Q: What does the starting design look like? The target is the bacterial large ribosomal subunit protein bL21, and the binder is a nanobody.

Target: MYAVINFKGHQYKVKEGDKFVVNRLETEEGKNLTVKEVLMTFDEAETDIKVGHPFVEGGKVELKVLSHRLGDKIRVFKMKAKKRYMRNKGHRQNETVVEVVKIG

Starting nanobody: QVQLVQSGGGLVQAGGSLRLSCAASVRLSDIFVMGWYRQAPGKQRELVADIFSRGTTVYADSGKGRFTISRDNAKNTVYLQMNRLKPEDTAVYYCHALLRGGGGGPAWGQGTQVTVSS

Modelled complex:
Amino acid sequence: MYAVINFKGHQYKVKEGDKFVVNRLETEEGKNLTVKEVLMTFDEAETDIKVGHPFVEGGKVELKVLSHRLGDKIRVFKMKAKKRYMRNKGHRQNETVVEVVKIG
Amino acid sequence: QVQLVQSGGGLVQAGGSLRLSCAASVRLSDIFVMGWYRQAPGKQRELVADIFSRGTTVYADSGKGRFTISRDNAKNTVYLQMNRLKPEDTAVYYCHALLRGGGGGPAWGQGTQVTVSS
Repeated sequence: MYAVINFKGHQYKVKEGDKFVVNRLETEEGKNLTVKEVLMTFDEAETDIKVGHPFVEGGKVELKVLSHRLGDKIRVFKMKAKKRYMRNKGHRQNETVVEVVKIG
Repeated sequence: QVQLVQSGGGLVQAGGSLRLSCAASVRLSDIFVMGWYRQAPGKQRELVADIFSRGTTVYADSGKGRFTISRDNAKNTVYLQMNRLKPEDTAVYYCHALLRGGGGGPAWGQGTQVTVSS
């Protein structure tokens, strides 16, 4: 079972057991949260498809907060064509890792 | 990797029409859903229209009755016909595709500007 969800301004295709990263949430590690903005659901064979207008009625996806962390350093490519340098600017975003525990 | 190449768009007078095209680097049979989102200045990216592998279409209310999504499987291309355009349709239009199976989010095209003048 897959779902496409709208969460914090982004769309994700998810299935139960998936882990994905979002901007830092206030929800504590180990706590769950429910996403009701479900755009569609479909099975792995894609034969049972439900499409929202905009959201699937009664649709929900339950996420579990696994951890909060600083993300990977982002390489900021700051150079003119004449000189190449690659330098981590020390920019890391606060992130939350979530797990999809239930769809529907 | 799926690559999406958009074409169409540009400047048009209110009441006019445009057709957007989005060609995929894979067969459409490998794609579960394909369609367009748009982003106007200062706004979030929003759904415009989707077409699913089984032929189901979904339209946002803002374009319902004026926009038609269709596909050509032989050309691996989907089309968005936009009629009776209004200034509020002005935005960057992004093609997207969601592959069958596997994880990951949608693939996105490069964006095409649609500008509707009054």

A: Every structure here is computed, and each change in binding is a model's rating of the predicted interface, with nothing measured. Numbering runs sequentially along each chain, without an antibody scheme.

The nanobody's Phe32, in CDR1, rests on target Phe42, while Phe52 and Val58, in CDR2, lie against target Val51. In CDR3, Leu98 packs against target Lys13 and Phe42, Leu99 and Gly101 make backbone hydrogen bonds to Lys13, and Arg100 forms a salt bridge with target Glu46.

Q: What happens with glycine in place of Phe32, removing the ring on target Phe42, and glutamate in place of Gly104, which grazes target Lys13?

A: The pair is predicted to impair binding, and the model cannot place the nanobody reliably. Lost hydrophobic packing could explain this, but so could reduced flexibility in CDR3.

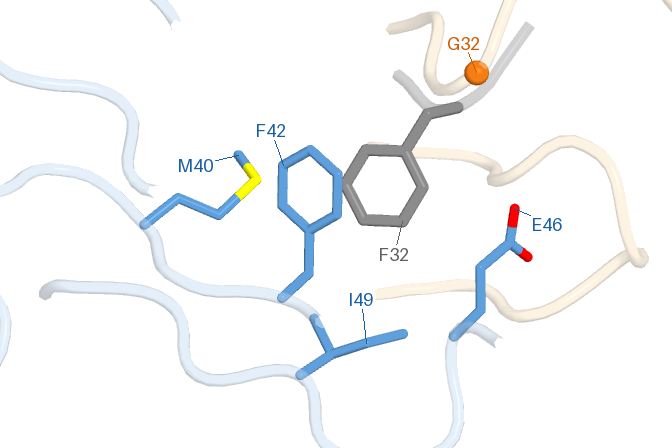
Glycine in place of Phe32 near target Met40, Phe42, Glu46 and Ile49, with the old side chain gray, the new residue orange and target residues blue. Dashes in these pictures mark polar contacts in a single prediction; some don't hold up in repeat predictions, and the text doesn't count them.

Q: And proline in place of Phe52, which lies on target Val51, with asparagine in place of Gly103, at the edge of target Lys13?

A: This variant is a poorer predicted binder, with no dependable arrangement. Proline removes an aromatic surface and may distort CDR2, though its effect cannot be separated from the asparagine's.

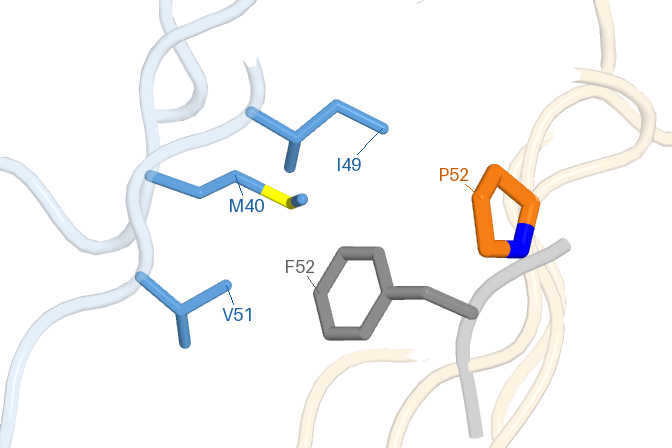
Proline in place of Phe52, with target Met40, Ile49 and Val51.

Q: What about tyrosine in place of Phe32 and asparagine in place of Leu98? Both original residues touch target Phe42, and Leu98 also meets Lys13.

A: The calculation disfavors them, and the docking is again uncertain. Both bring polar groups to a hydrophobic contact, where shedding water may be costly.

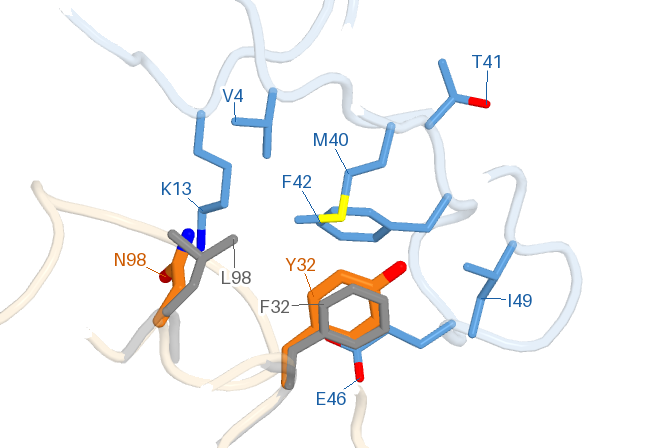
Tyrosine in place of Phe32 and asparagine in place of Leu98, laid onto the earlier pose near target Val4, Lys13 and Phe42.

Q: How does methionine in place of Phe32, on target Phe42, fare alongside alanine in place of Gly103, beside target Lys13?

A: The modelled interaction gets much stronger, making this the best design so far. Met32 reaches target Tyr2 and Lys13 as well as Phe42, and Ala103 forms a backbone-to-backbone hydrogen bond with Lys13. The nanobody's Val33, Arg54 and Thr56 gain contacts with target Phe42, Ala45 and Glu46 respectively, while Val58 leaves Val51. Flexible methionine may fit better than a rigid ring, and alanine may steady CDR3, but neither can be credited alone.

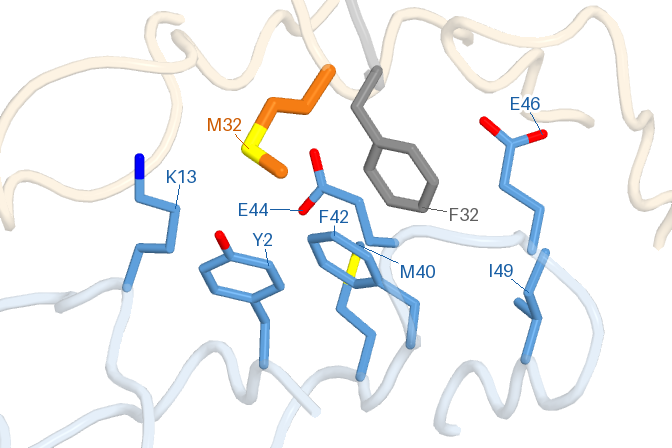
Methionine in place of Phe32, with target Tyr2, Lys13, Met40 and Phe42.

Q: On that design, what comes of serine in place of Gly102 and tyrosine in place of Ala103? Both positions hydrogen-bond to target Lys13 through the backbone.

A: The result is inferior by the score. Both bonds survive, and Tyr103 adds packing on target Tyr12 and Phe20, but the nanobody's Arg100 loses its backbone bond to Lys13. Larger side chains may shift the loop at a cost the added packing cannot repay.

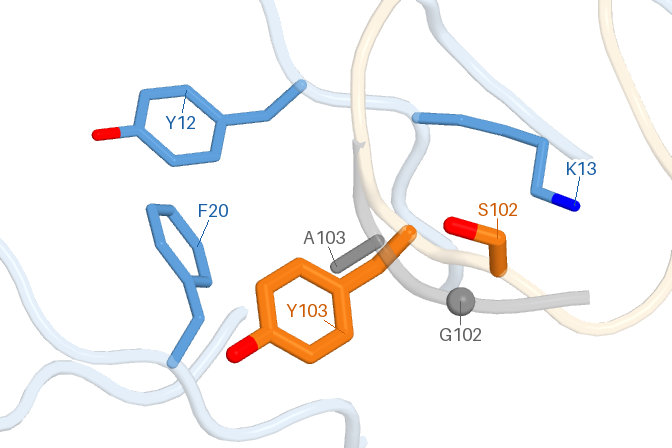
Tyrosine in place of Ala103 and serine in place of Gly102, with target Tyr12, Lys13 and Phe20.

Q: Thr56 hydrogen-bonds to target Glu46 and packs against it and Ile49, while Gly101 only brushes target Lys13. What about leucine in place of Thr56 and glutamate in place of Gly101?

A: Predicted binding weakens sharply. Leu56 keeps only the Ile49 contact, and Glu101 stays peripheral. The nanobody's Met32 trades target Tyr2 and Lys13 for Glu46, and Val33 leaves Phe42. Leucine has no hydroxyl to offer a carboxylate, which plausibly unsettles CDR2.

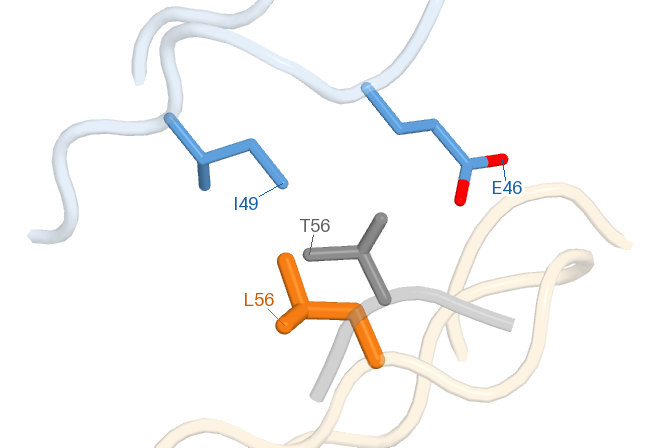
Leucine in place of Thr56, with target Glu46 and Ile49.

Q: Phe52 now covers target Phe42, Glu46 and Ile49, and Arg100 bonds to target Lys13 and pairs with Glu44. What follows from glycine in place of Phe52 and glutamate in place of Arg100?

A: This is a far poorer predicted binder, and it docks differently. Gly52 skims target Leu66, and Glu100 forms a salt bridge with target Arg69. Removing the ring while putting a negative charge near Glu44 probably makes the original site untenable.

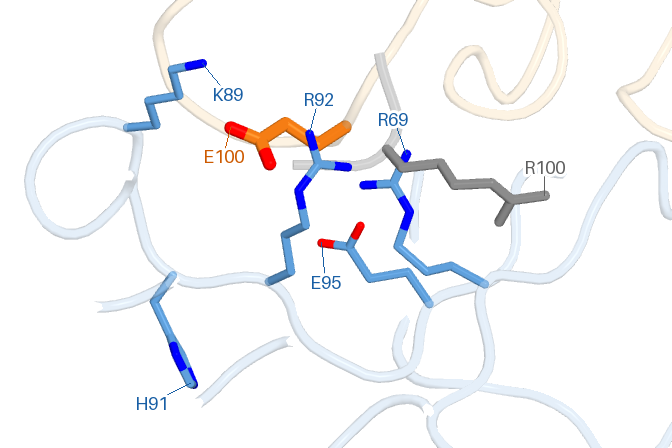
Glutamate in place of Arg100, with the old binder laid onto the new pose near target Arg69, Lys89 and Arg92.

Q: What about leucine in place of Phe52 alone, against the same target Phe42, Glu46 and Ile49?

A: The calculation strongly disfavors it and settles on no trustworthy complex. Hydrophobicity alone seems insufficient, and the patch may need the broad, flat face of a ring.

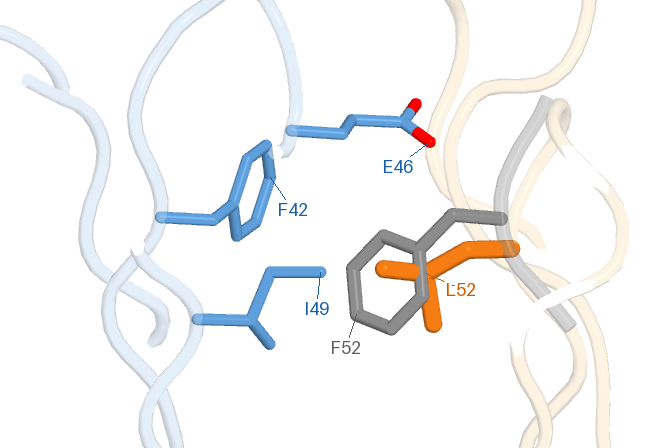
Leucine in place of Phe52, with target Phe42, Glu46 and Ile49.

Q: And glutamate in place of Gly101 by itself, at the fringe of target Lys13?

A: Predicted binding is essentially unchanged, and the substitution is not kept. Glu101 hardly meets Lys13 and forms no salt bridge, so nearby opposite charges need not pair. This also points to Leu56 as the main cause of the earlier loss when the two came together.

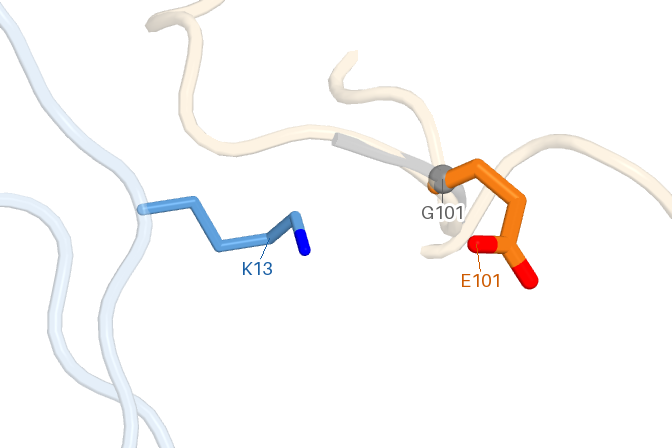
Glutamate in place of Gly101, beside target Lys13.

Q: What happens with arginine in place of Asp50, which lightly touches target Met40 and Val51, and lysine in place of Ala103, backbone-bonded to target Lys13?

A: They are predicted to impair binding severely, leaving the placement uncertain. Arginine may crowd a hydrophobic patch, and lysine may be repelled by target Lys13, but either explanation is tentative.

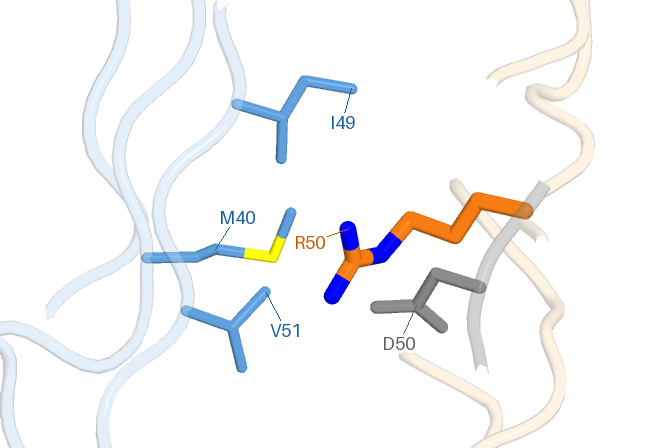
Arginine in place of Asp50, with target Met40, Ile49 and Val51.

Q: In CDR3, Gly105 shares a backbone hydrogen bond with target Gln11. What does proline in place of Gly105 do?

A: It is predicted to improve binding and joins the best design so far. Pro105 gives up that bond and only grazes target Gln11 and Tyr12. Nanobody Arg100 and Ala103 lose their backbone bonds to Lys13, but Gly101 gains one, Ala103 bonds to target Asp18, and Phe52 reaches target Met40. Proline probably helps by restricting a glycine-rich loop to a useful shape.

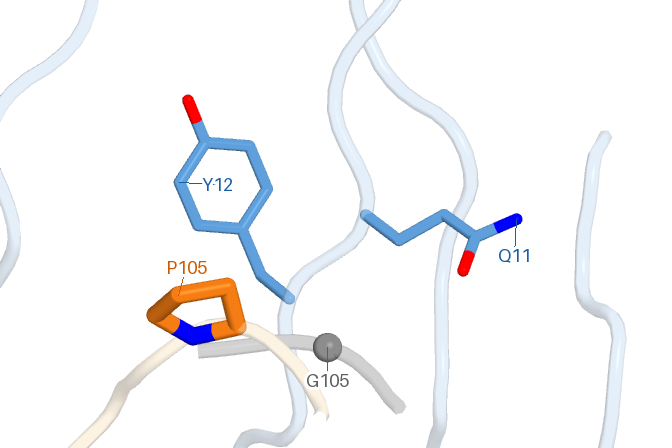
Proline in place of Gly105, with target Gln11 and Tyr12.

Q: What about asparagine in place of Arg54? This CDR2 residue hydrogen-bonds to target Glu44's backbone and to Glu46, and packs on Ala45 and Glu46.

A: The modelled interaction gets weaker. Asn54 bonds to the backbone of Ala45 and Glu46, but the neighboring nanobody Thr56 loses all its contacts with Glu46. Arginine's reach and positive charge may suit this acidic loop better.

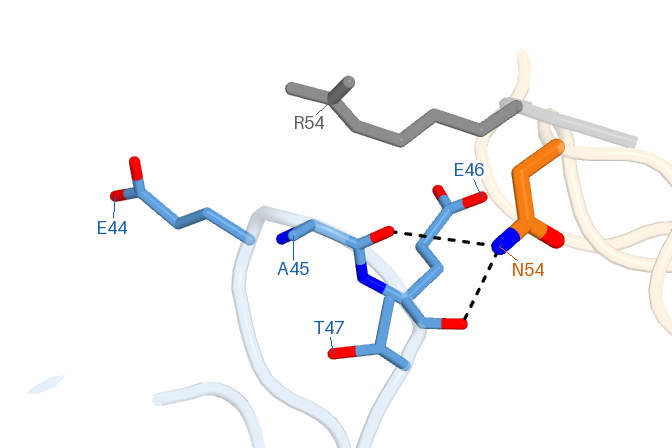
Asparagine in place of Arg54, with target Glu44, Ala45, Glu46 and Thr47.

Q: And tryptophan in place of Gly102, whose backbone bonds to target Lys13?

A: That variant is inferior by the score. Trp102 retains the bond and adds packing on target Asp18, so the contacts do not explain the decline. Since the variant containing serine here also lost ground, the loop may need glycine's backbone freedom.

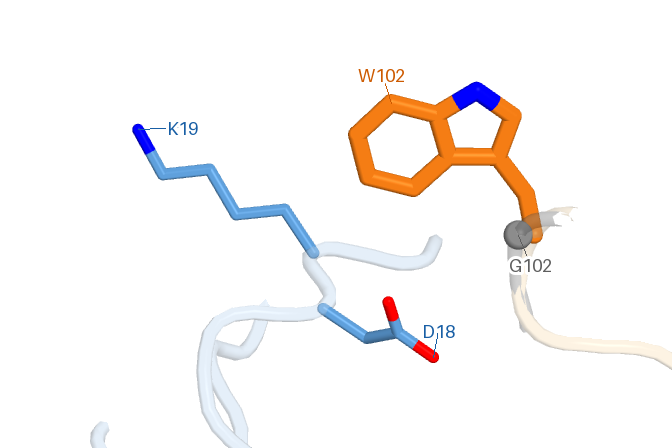
Tryptophan in place of Gly102, with target Asp18 and Lys19.

Q: How does tryptophan in place of Phe52 fare, where the ring now touches target Met40, Phe42, Glu46 and Ile49?

A: It is heavily disfavored by the calculation. Trp52 touches the same residues, and nanobody Val58 and Pro106 gain packing. However, nanobody Met32 leaves target Tyr2, Val33 leaves Phe42, and Ser53 loses its backbone bond to Glu46. The larger ring probably displaces its neighbors. Together with the leucine result, this suggests a close requirement for phenylalanine's size and shape.

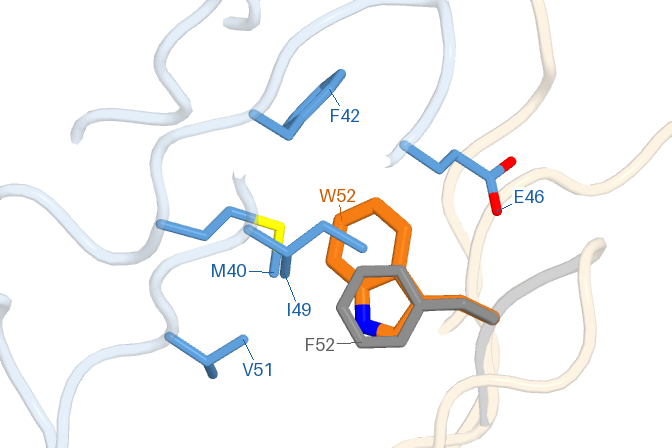
Tryptophan in place of Phe52, with the old binder laid onto the new pose near target Met40, Phe42, Glu46 and Ile49.

Q: What comes of isoleucine in place of Val33, which packs on target Phe42, and alanine in place of Pro106, which packs on target Gln11?

A: This is a better predicted binder and becomes the best design so far. Both contacts persist, and Ala106 adds a backbone-to-backbone hydrogen bond with Gln11. Nanobody Tyr37 and His96 also bond to Gln11, and Val58 regains target Val51, although Leu47, Leu98 and Leu99 each lose a contact. Alanine supplies the backbone NH that proline lacks, and isoleucine may fill space better, but their contributions are not separated.

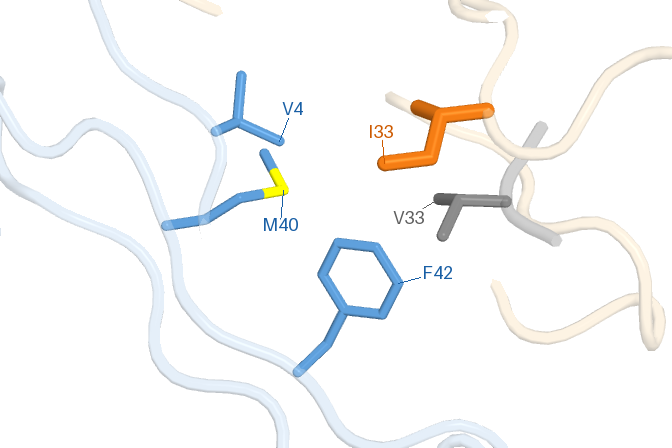
Isoleucine in place of Val33, with target Val4, Met40 and Phe42.

Q: What about glycine in place of Phe52, on the patch around target Phe42, with serine in place of Thr56, which holds target Glu46 and touches Ile49?

A: The modelled interaction gets much weaker, and no reliable placement emerges. Serine keeps a hydroxyl, so the missing ring is the likelier cause, given the other results at position 52.

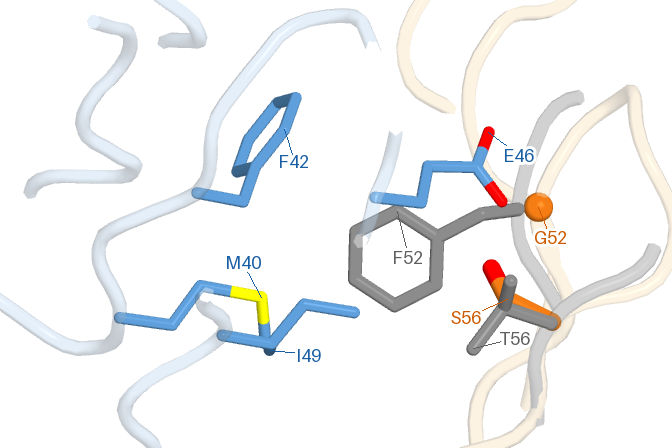
Glycine in place of Phe52 and serine in place of Thr56, laid onto the earlier pose near target Met40, Phe42, Glu46 and Ile49.

Q: Which design is best overall?

A: It is the one carrying Met32, Ile33, Ala103, Pro105 and Ala106, a far better predicted binder than the start, with a confidently modelled interface.

Final nanobody: QVQLVQSGGGLVQAGGSLRLSCAASVRLSDIMIMGWYRQAPGKQRELVADIFSRGTTVYADSGKGRFTISRDNAKNTVYLQMNRLKPEDTAVYYCHALLRGGAGPAAWGQGTQVTVSS

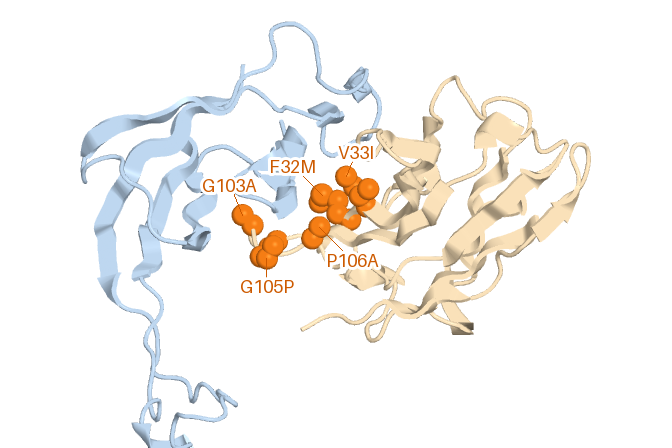
The final complex, with the target pale blue, the nanobody pale orange and side chains that differ from the start as orange spheres.

Q: What does this target want from a binder?

A: The predictions favor well-fitted hydrophobic cover for target Met40, Phe42 and Ile49. Phenylalanine at binder position 52 is the clearest requirement, with Met32 and Ile33 also packing on Phe42. At the target's acidic loop, they favor hydrogen-bond donors and positive charge: binder Ser53, Arg54 and Thr56 engage Glu46, and Arg100 pairs with Glu44.

Along the target strand from Gln11 to Lys13, they favor a CDR3 that packs through Leu98 and offers backbone hydrogen bonds, with small residues at 102, 103 and 106 and proline at 105. Binder Tyr37, His96 and Trp108 help surround Gln11.

The calculations argue against resizing Phe52, shortening Arg54, removing Thr56's hydroxyl or adding bulk at 102 and 103, though some of that evidence comes from paired substitutions. Extra contacts are not enough, especially when the new side chain disturbs those its neighbors already make.